Mutating a nanobody against bat interleukin-3

The starting design is a 119-residue nanobody that sits on a largely helical surface of interleukin-3 from Microchiroptera, using its framework as well as all three CDRs. Every structure and binding effect here is a computer prediction, with nothing measured.

Target: MSSLPVLHVLLLLLALHAPRAQGQPLRTQSTENYDNIIEEIMGILNESTVPPEQHTMDPNEIPVLMEGNLWLNLDAFLNATNNFKEKGMKIKANLEKFKQLLPTPTSEEKTIDINGWHDFQKKLTMYLARLKQSGWF

Starting nanobody: QVQLVESGGGLVQAGGSLRLSCTASGRTSEIRFTAWFRQAPGKEREFLATVDHRKDQQYYMDSVKGRFTISRDKGKNTVYLQMDSLKPEDTAVYYCTATLSRSSNDSYWGQGTQVTVSS

A model of the two together, with the target as the first chain:
Amino acid sequence: MSSLPVLHVLLLLLALHAPRAQGQPLRTQSTENYDNIIEEIMGILNESTVPPEQHTMDPNEIPVLMEGNLWLNLDAFLNATNNFKEKGMKIKANLEKFKQLLPTPTSEEKTIDINGWHDFQKKLTMYLARLKQSGWF
Amino acid sequence: QVQLVESGGGLVQAGGSLRLSCTASGRTSEIRFTAWFRQAPGKEREFLATVDHRKDQQYYMDSVKGRFTISRDKGKNTVYLQMDSLKPEDTAVYYCTATLSRSSNDSYWGQGTQVTVSS
Repeated sequence: MSSLPVLHVLLLLLALHAPRAQGQPLRTQSTENYDNIIEEIMGILNESTVPPEQHTMDPNEIPVLMEGNLWLNLDAFLNATNNFKEKGMKIKANLEKFKQLLPTPTSEEKTIDINGWHDFQKKLTMYLARLKQSGWF
Repeated sequence: QVQLVESGGGLVQAGGSLRLSCTASGRTSEIRFTAWFRQAPGKEREFLATVDHRKDQQYYMDSVKGRFTISRDKGKNTVYLQMDSLKPEDTAVYYCTATLSRSSNDSYWGQGTQVTVSS
């Protein structure tokens, strides 16, 4: 069965030129492999021997983390890395690569609070899972 | 006001499966997230998984990813936790929670259902 390559090319061109609504994810053609960046961050987070029972969370933080502005919450995680010495510096270098991917906010809103390393580890893990599902890369 | 009722807990052998249900009543259309937590004796309450009611997307902690599945029946105001490949370490009281908007401090809890996994 022969394909119709002209139609296939036209559909691809239409997809490439279609306007995107404000705030919708944009597929990137950058040289960064964002999945590998996430895996590297997760590797650093999992170097800790944190007991699993430290996975507590206030349910009211879930909407802030999972529905809140991606750029603003990213900025909150970046600021929190300053509290974690060498691990923080390594995570910061990797997390900063997502700033160019996400749209800058047009307004201020509540961001996630981060209270110590175990809280950072848990919340950043959830945030990264959200990023992977976001379609921005 | 939202009320949540968990059901489906019980005794199961290691390697077995259980499905928990969390049924919501009251002003259920305002719920944005439903989450499952568990608390083993002498331990702090552990977050397990949540489902986003608007996007119908799920998020799992690594401790349960691949073994537990959260799902939602929109028509029944019910969220499920399917638990497979159960281990004795999964023994706990399981709670569901519901939260509204990111600007709200309103969260609602069920009474919990006991899950016991025997070796």

Numbering is sequential along each chain. Mutations are always in the nanobody, and the residues they touch belong to the target.

The nanobody's F37, F47 and W109 cover a hydrophobic patch around target M57, P59 and I62, and F47 makes a backbone hydrogen bond with H55. Nanobody F33 lies over I62, P63 and M66, while R32 and R54 form salt bridges with target E67. Each trial is compared with the working design, the best so far.

The first trial combines Y59I and S107D. Y59, in CDR2, packs against M66, A129, R130 and Q133 and hydrogen bonds to Q133, while S107, in CDR3, grazes P59 and N60. The variant ranks worse and is dropped. Isoleucine loses Q133, and the aspartate, though it packs on P59 and N60, sits near the negatively charged target D58. Either could be responsible.

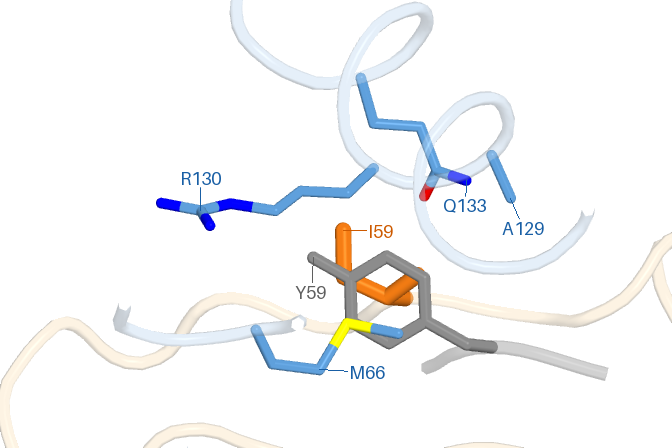
Y59I beside M66, A129, R130 and Q133, with the old side chain gray, the new one orange and target residues blue. Here and below, any dashes link polar atoms that lie close in one sampled model; the text follows the consensus of the predictions, so the two can differ.

Next come F33I and T99Y. F33, in CDR1, covers I62, P63, M66 and E67, and T99, in CDR3, rests on P59 and P63. This pair is predicted to be strongly deleterious and is discarded. No reliable pose emerges, so contacts cannot explain it, though tyrosine may be too large for the space against the two prolines.

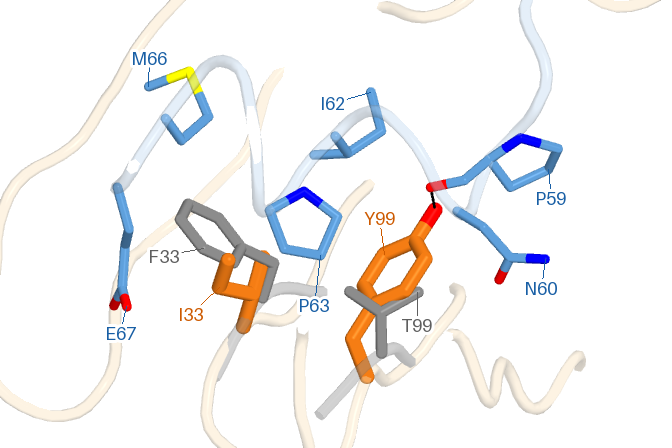
F33I and T99Y with target P59, I62, P63, M66 and E67.

Trial 3 pairs F33I with A35W, where the CDR1 alanine only brushes I62. It ranks far lower, again without a trustworthy pose, and the starting design stays. Tryptophan could crowd the hydrophobic patch, but F33I is in both variants and cannot be cleared.

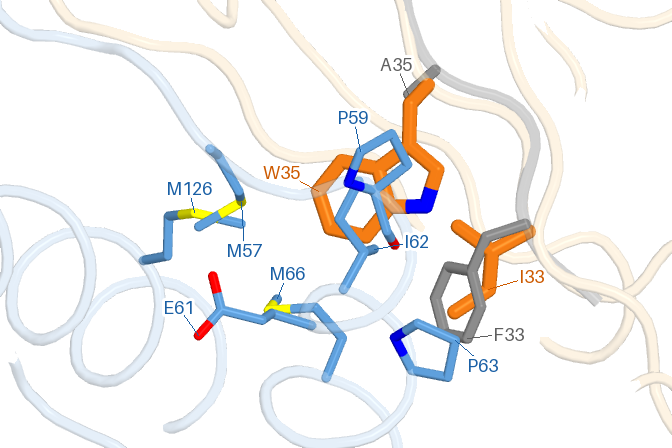
F33I and A35W laid onto the earlier pose, near target M57, P59, I62 and M66.

In CDR2, T50Y replaces a threonine resting on I62, and R54Y removes a salt bridge to E67. The result is expected to be a much weaker binder and is set aside. Y50 reaches I62, M66 and E67, but Y54 finds no steady partner, the pose shifts, and nanobody R32 loses its own bridge to E67. Extra bulk and lost charge pairing are both plausible causes.

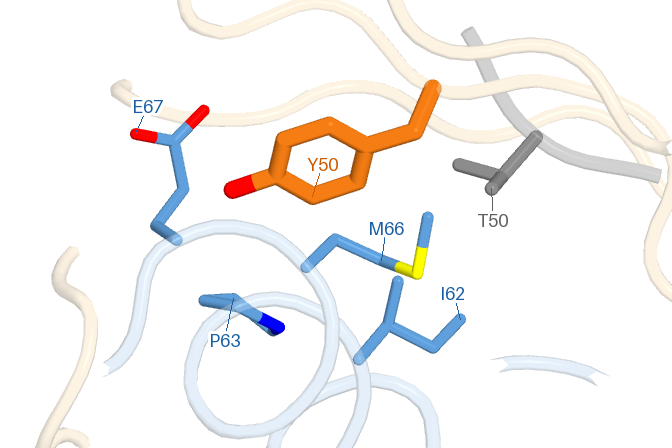
T50Y beside target I62, P63, M66 and E67.

Trial 5 makes H53T and Q58K in CDR2. H53 has no steady target contact, and Q58 just reaches Q133. The pair ranks better and becomes the working design. Both positions stay as loosely engaged as before, although nanobody E46 gains a hydrogen bond to H55. The local contacts do not explain the gain.

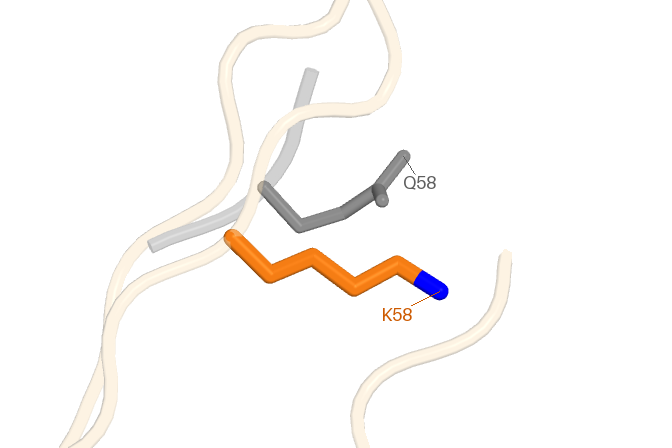
Q58K, with no target residue close enough to draw.

D52S and Q57I follow in the same loop, where D52 has no stable partner and Q57 grazes Q133. They are predicted to be neutral and are not kept. Serine remains unengaged, and isoleucine only skims M66 and Q133, probably burying too little to matter.

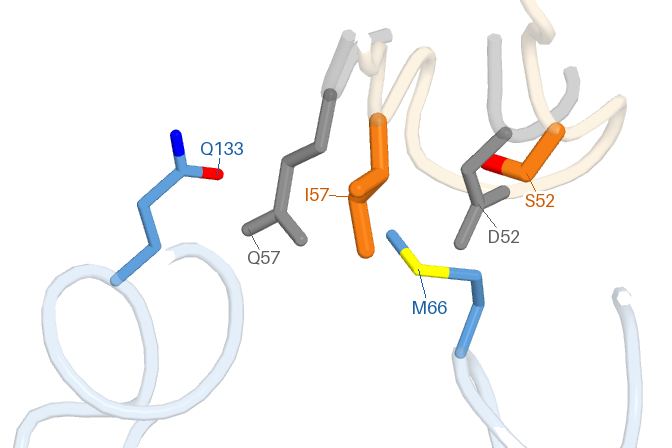
Q57I and D52S with target M66 and Q133.

Trial 7 combines F33V, shrinking the ring that spans I62, P63, M66 and E67, with S107A, at the edge of P59 and N60. It ranks higher, so both are carried forward. V33 keeps I62 and P63, and A107 packs on P59 with a backbone hydrogen bond to N60. Nanobody F37, T50 and D52 newly reach I62, M66 and E67, respectively. Smaller hydrophobic side chains may let the surfaces settle together, though neither mutation is isolated. Since valine is tolerated, the earlier F33I results may owe more to the bulky partner mutations.

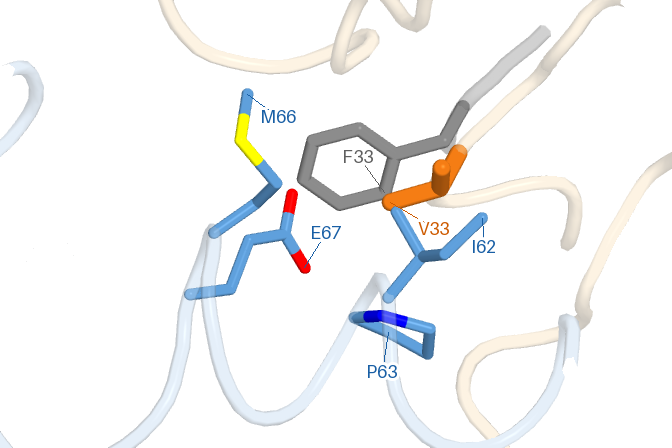
F33V beside target I62, P63, M66 and E67.

R54Y is then paired with Y59R. In the working design, R54 now only brushes E67, and Y59 lies against T125, M126 and A129. The variant ranks far worse and is dropped. It has no dependable pose to inspect, but arginine would put a positive charge on a mostly nonpolar surface near target R130.

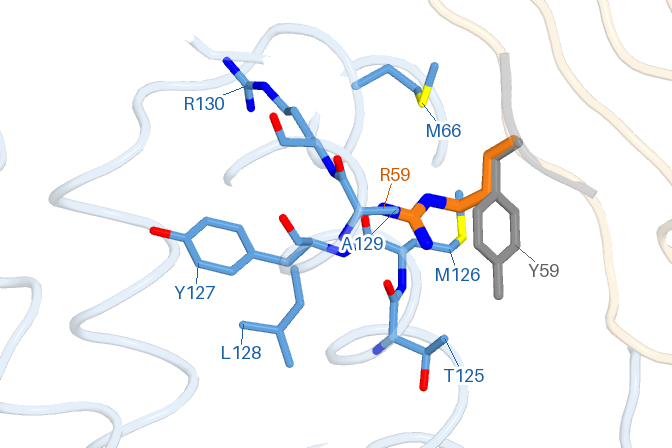
Y59R laid onto the earlier pose, near target M66, T125, M126, A129 and R130.

Trial 9 makes D52T and Q57I. D52 now presses against the like-charged E67, and Q57 packs on M66 and R130. This is expected to be a stronger binder and becomes the working design. T52 packs on M66 and E67, I57 packs on R130 and Q133, and nanobody K58 gains a backbone hydrogen bond to Q133. Threonine likely relieves repulsion while adding a methyl group for packing. The similar pair in trial 6 was neutral, but D52 was not then against E67, so the difference could reflect the background as much as threonine versus serine.

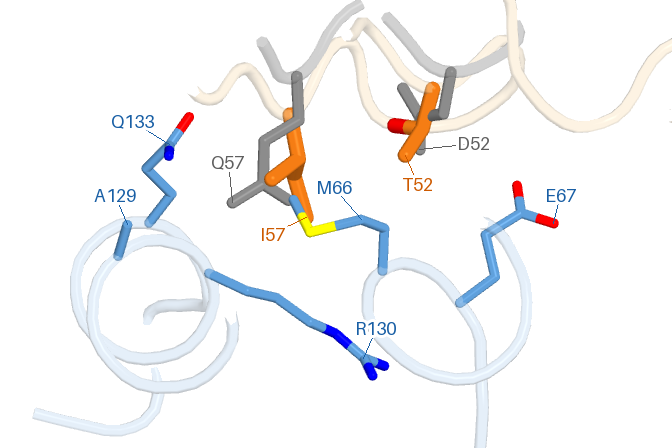
Q57I and D52T with target M66, E67, R130 and Q133.

T50K and T53M enlarge two CDR2 threonines, the first resting on I62 and the second grazing E67. The variant ranks far lower and is discarded. With no convincing pose, the cause is uncertain, but lysine suits hydrophobic I62 poorly. Together with T50Y, this hints that position 50 has little spare room.

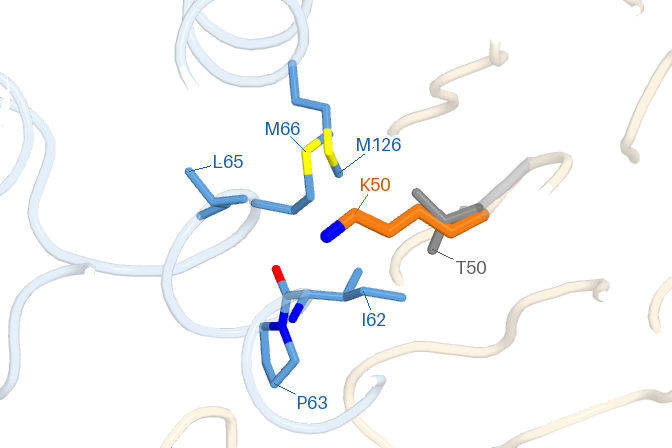
T50K laid onto the earlier pose, near target I62, P63, L65 and M66.

Trial 11 combines R54Y with D106Y in CDR3. The old residues make only glancing contact with E67 and N60, respectively. The ranking is essentially unchanged, and the working design stays. Y54 remains marginal, and Y106 hydrogen bonds to N60 through the backbone, which needs no particular side chain. Tolerance of R54Y here casts suspicion on Y59R in trial 8.

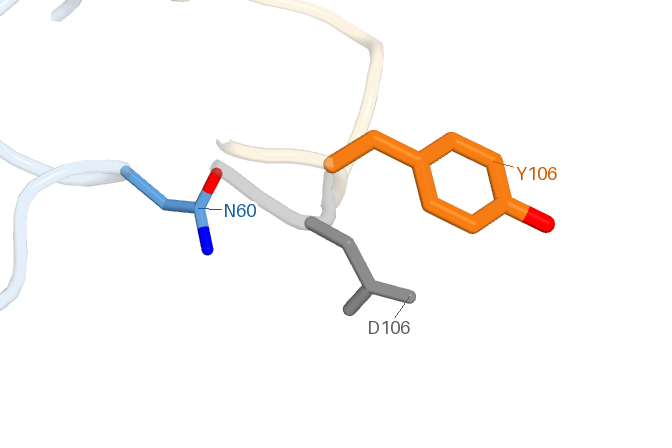
D106Y beside target N60.

I57V and Y59A trim residues that pack on R130 and Q133, and on T125, M126 and A129, respectively. The pair is predicted to be neutral and is not adopted. V57 keeps both partners and adds M66, while A59 touches M66 and M126. The aromatic ring therefore seems dispensable in this background, perhaps because smaller residues can repack.

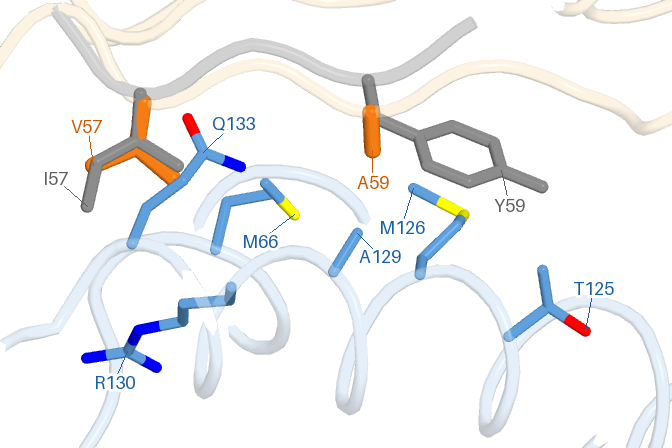
Y59A and I57V with target M66, T125, M126, A129, R130 and Q133.

Trial 13 makes I57F, at the residue against R130 and Q133, and K58T, at the one whose backbone bonds to Q133. It ranks about the same and is left behind. F57 extends to S134, and T58 preserves the hydrogen bond, as makes sense for a backbone interaction.

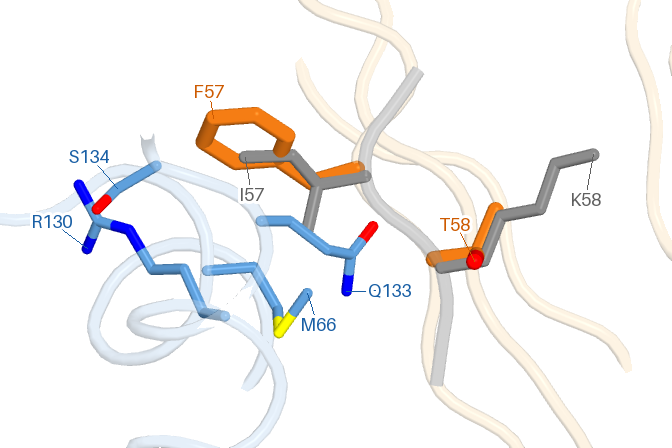
I57F and K58T with target M66, R130, Q133 and S134.

I57F, again replacing the isoleucine on R130 and Q133, is also tried with D106R, where the aspartate skims N60. Predicted binding is neither stronger nor weaker, so neither is kept. F57 again adds S134, and R106 makes a backbone bond to N60. Both positions appear permissive, even of a charge reversal at 106.

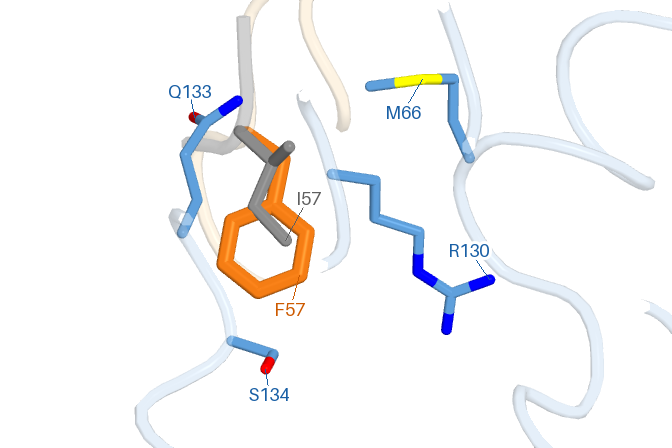
I57F beside target M66, R130, Q133 and S134.

Trial 15 pairs R54S, at the fringe of E67, with S103Y, at a CDR3 position lacking steady contact. The variant ranks level with the working design, which stays. S54 remains marginal, and Y103 packs on target E109, a contact that may be too peripheral to help.

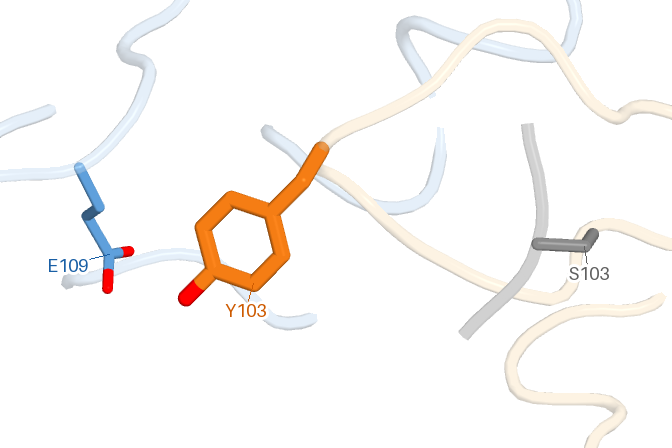
S103Y beside target E109, with the old binder laid onto the new pose.

R32M and T99V replace the CDR1 arginine bridging to E67 and the threonine on P59 and P63. They are predicted to be neutral and are not carried forward. M32 packs on P63 and E67, perhaps offsetting the lost salt bridge, and V99, shaped much like threonine, keeps both prolines.

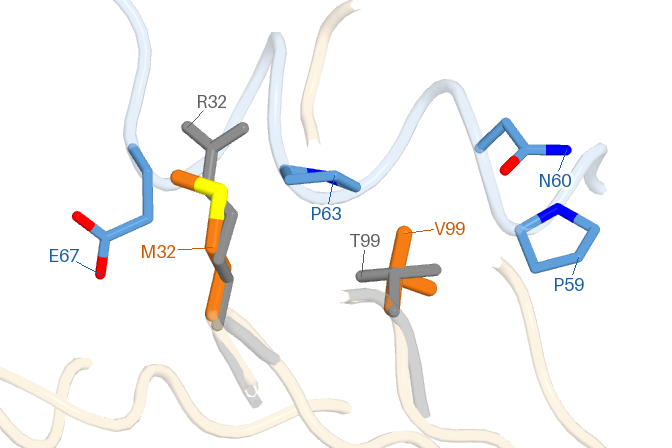
T99V and R32M with target P59, N60, P63 and E67.

The best design overall comes from trial 9. It carries F33V, D52T, H53T, Q57I, Q58K and S107A, ranks far better than the start, and has a confidently predicted interface.

Final nanobody: QVQLVESGGGLVQAGGSLRLSCTASGRTSEIRVTAWFRQAPGKEREFLATVTTRKDIKYYMDSVKGRFTISRDKGKNTVYLQMDSLKPEDTAVYYCTATLSRSSNDAYWGQGTQVTVSS

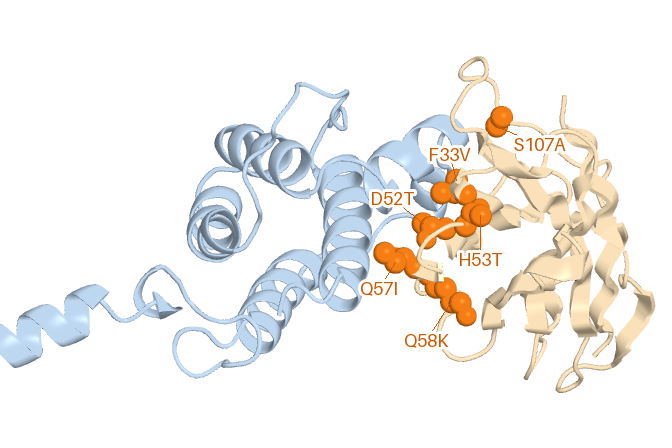
The final complex, with the target pale blue, the nanobody pale orange and the mutated side chains as orange spheres.

For this target, the predictions favor a close hydrophobic fit over M57, P59, I62, P63 and M66. Nanobody F37, F47 and W109, never varied here, supply the aromatic surface, with compact residues around them: valine at 33, threonine at 50, threonine or valine at 99, and alanine at 107. Beside target E67, they favor a small uncharged residue at 52 and accept arginine or methionine at 32. Along the helix from target T125 to Q133, position 57 takes several hydrophobic residues, 58 contributes through its backbone, and 59 accepts tyrosine or alanine. Judging from paired mutations, the things to avoid are bulk at 35, 50 and 99, positive charge at 50 and 59, and acidic side chains next to target D58 or E67.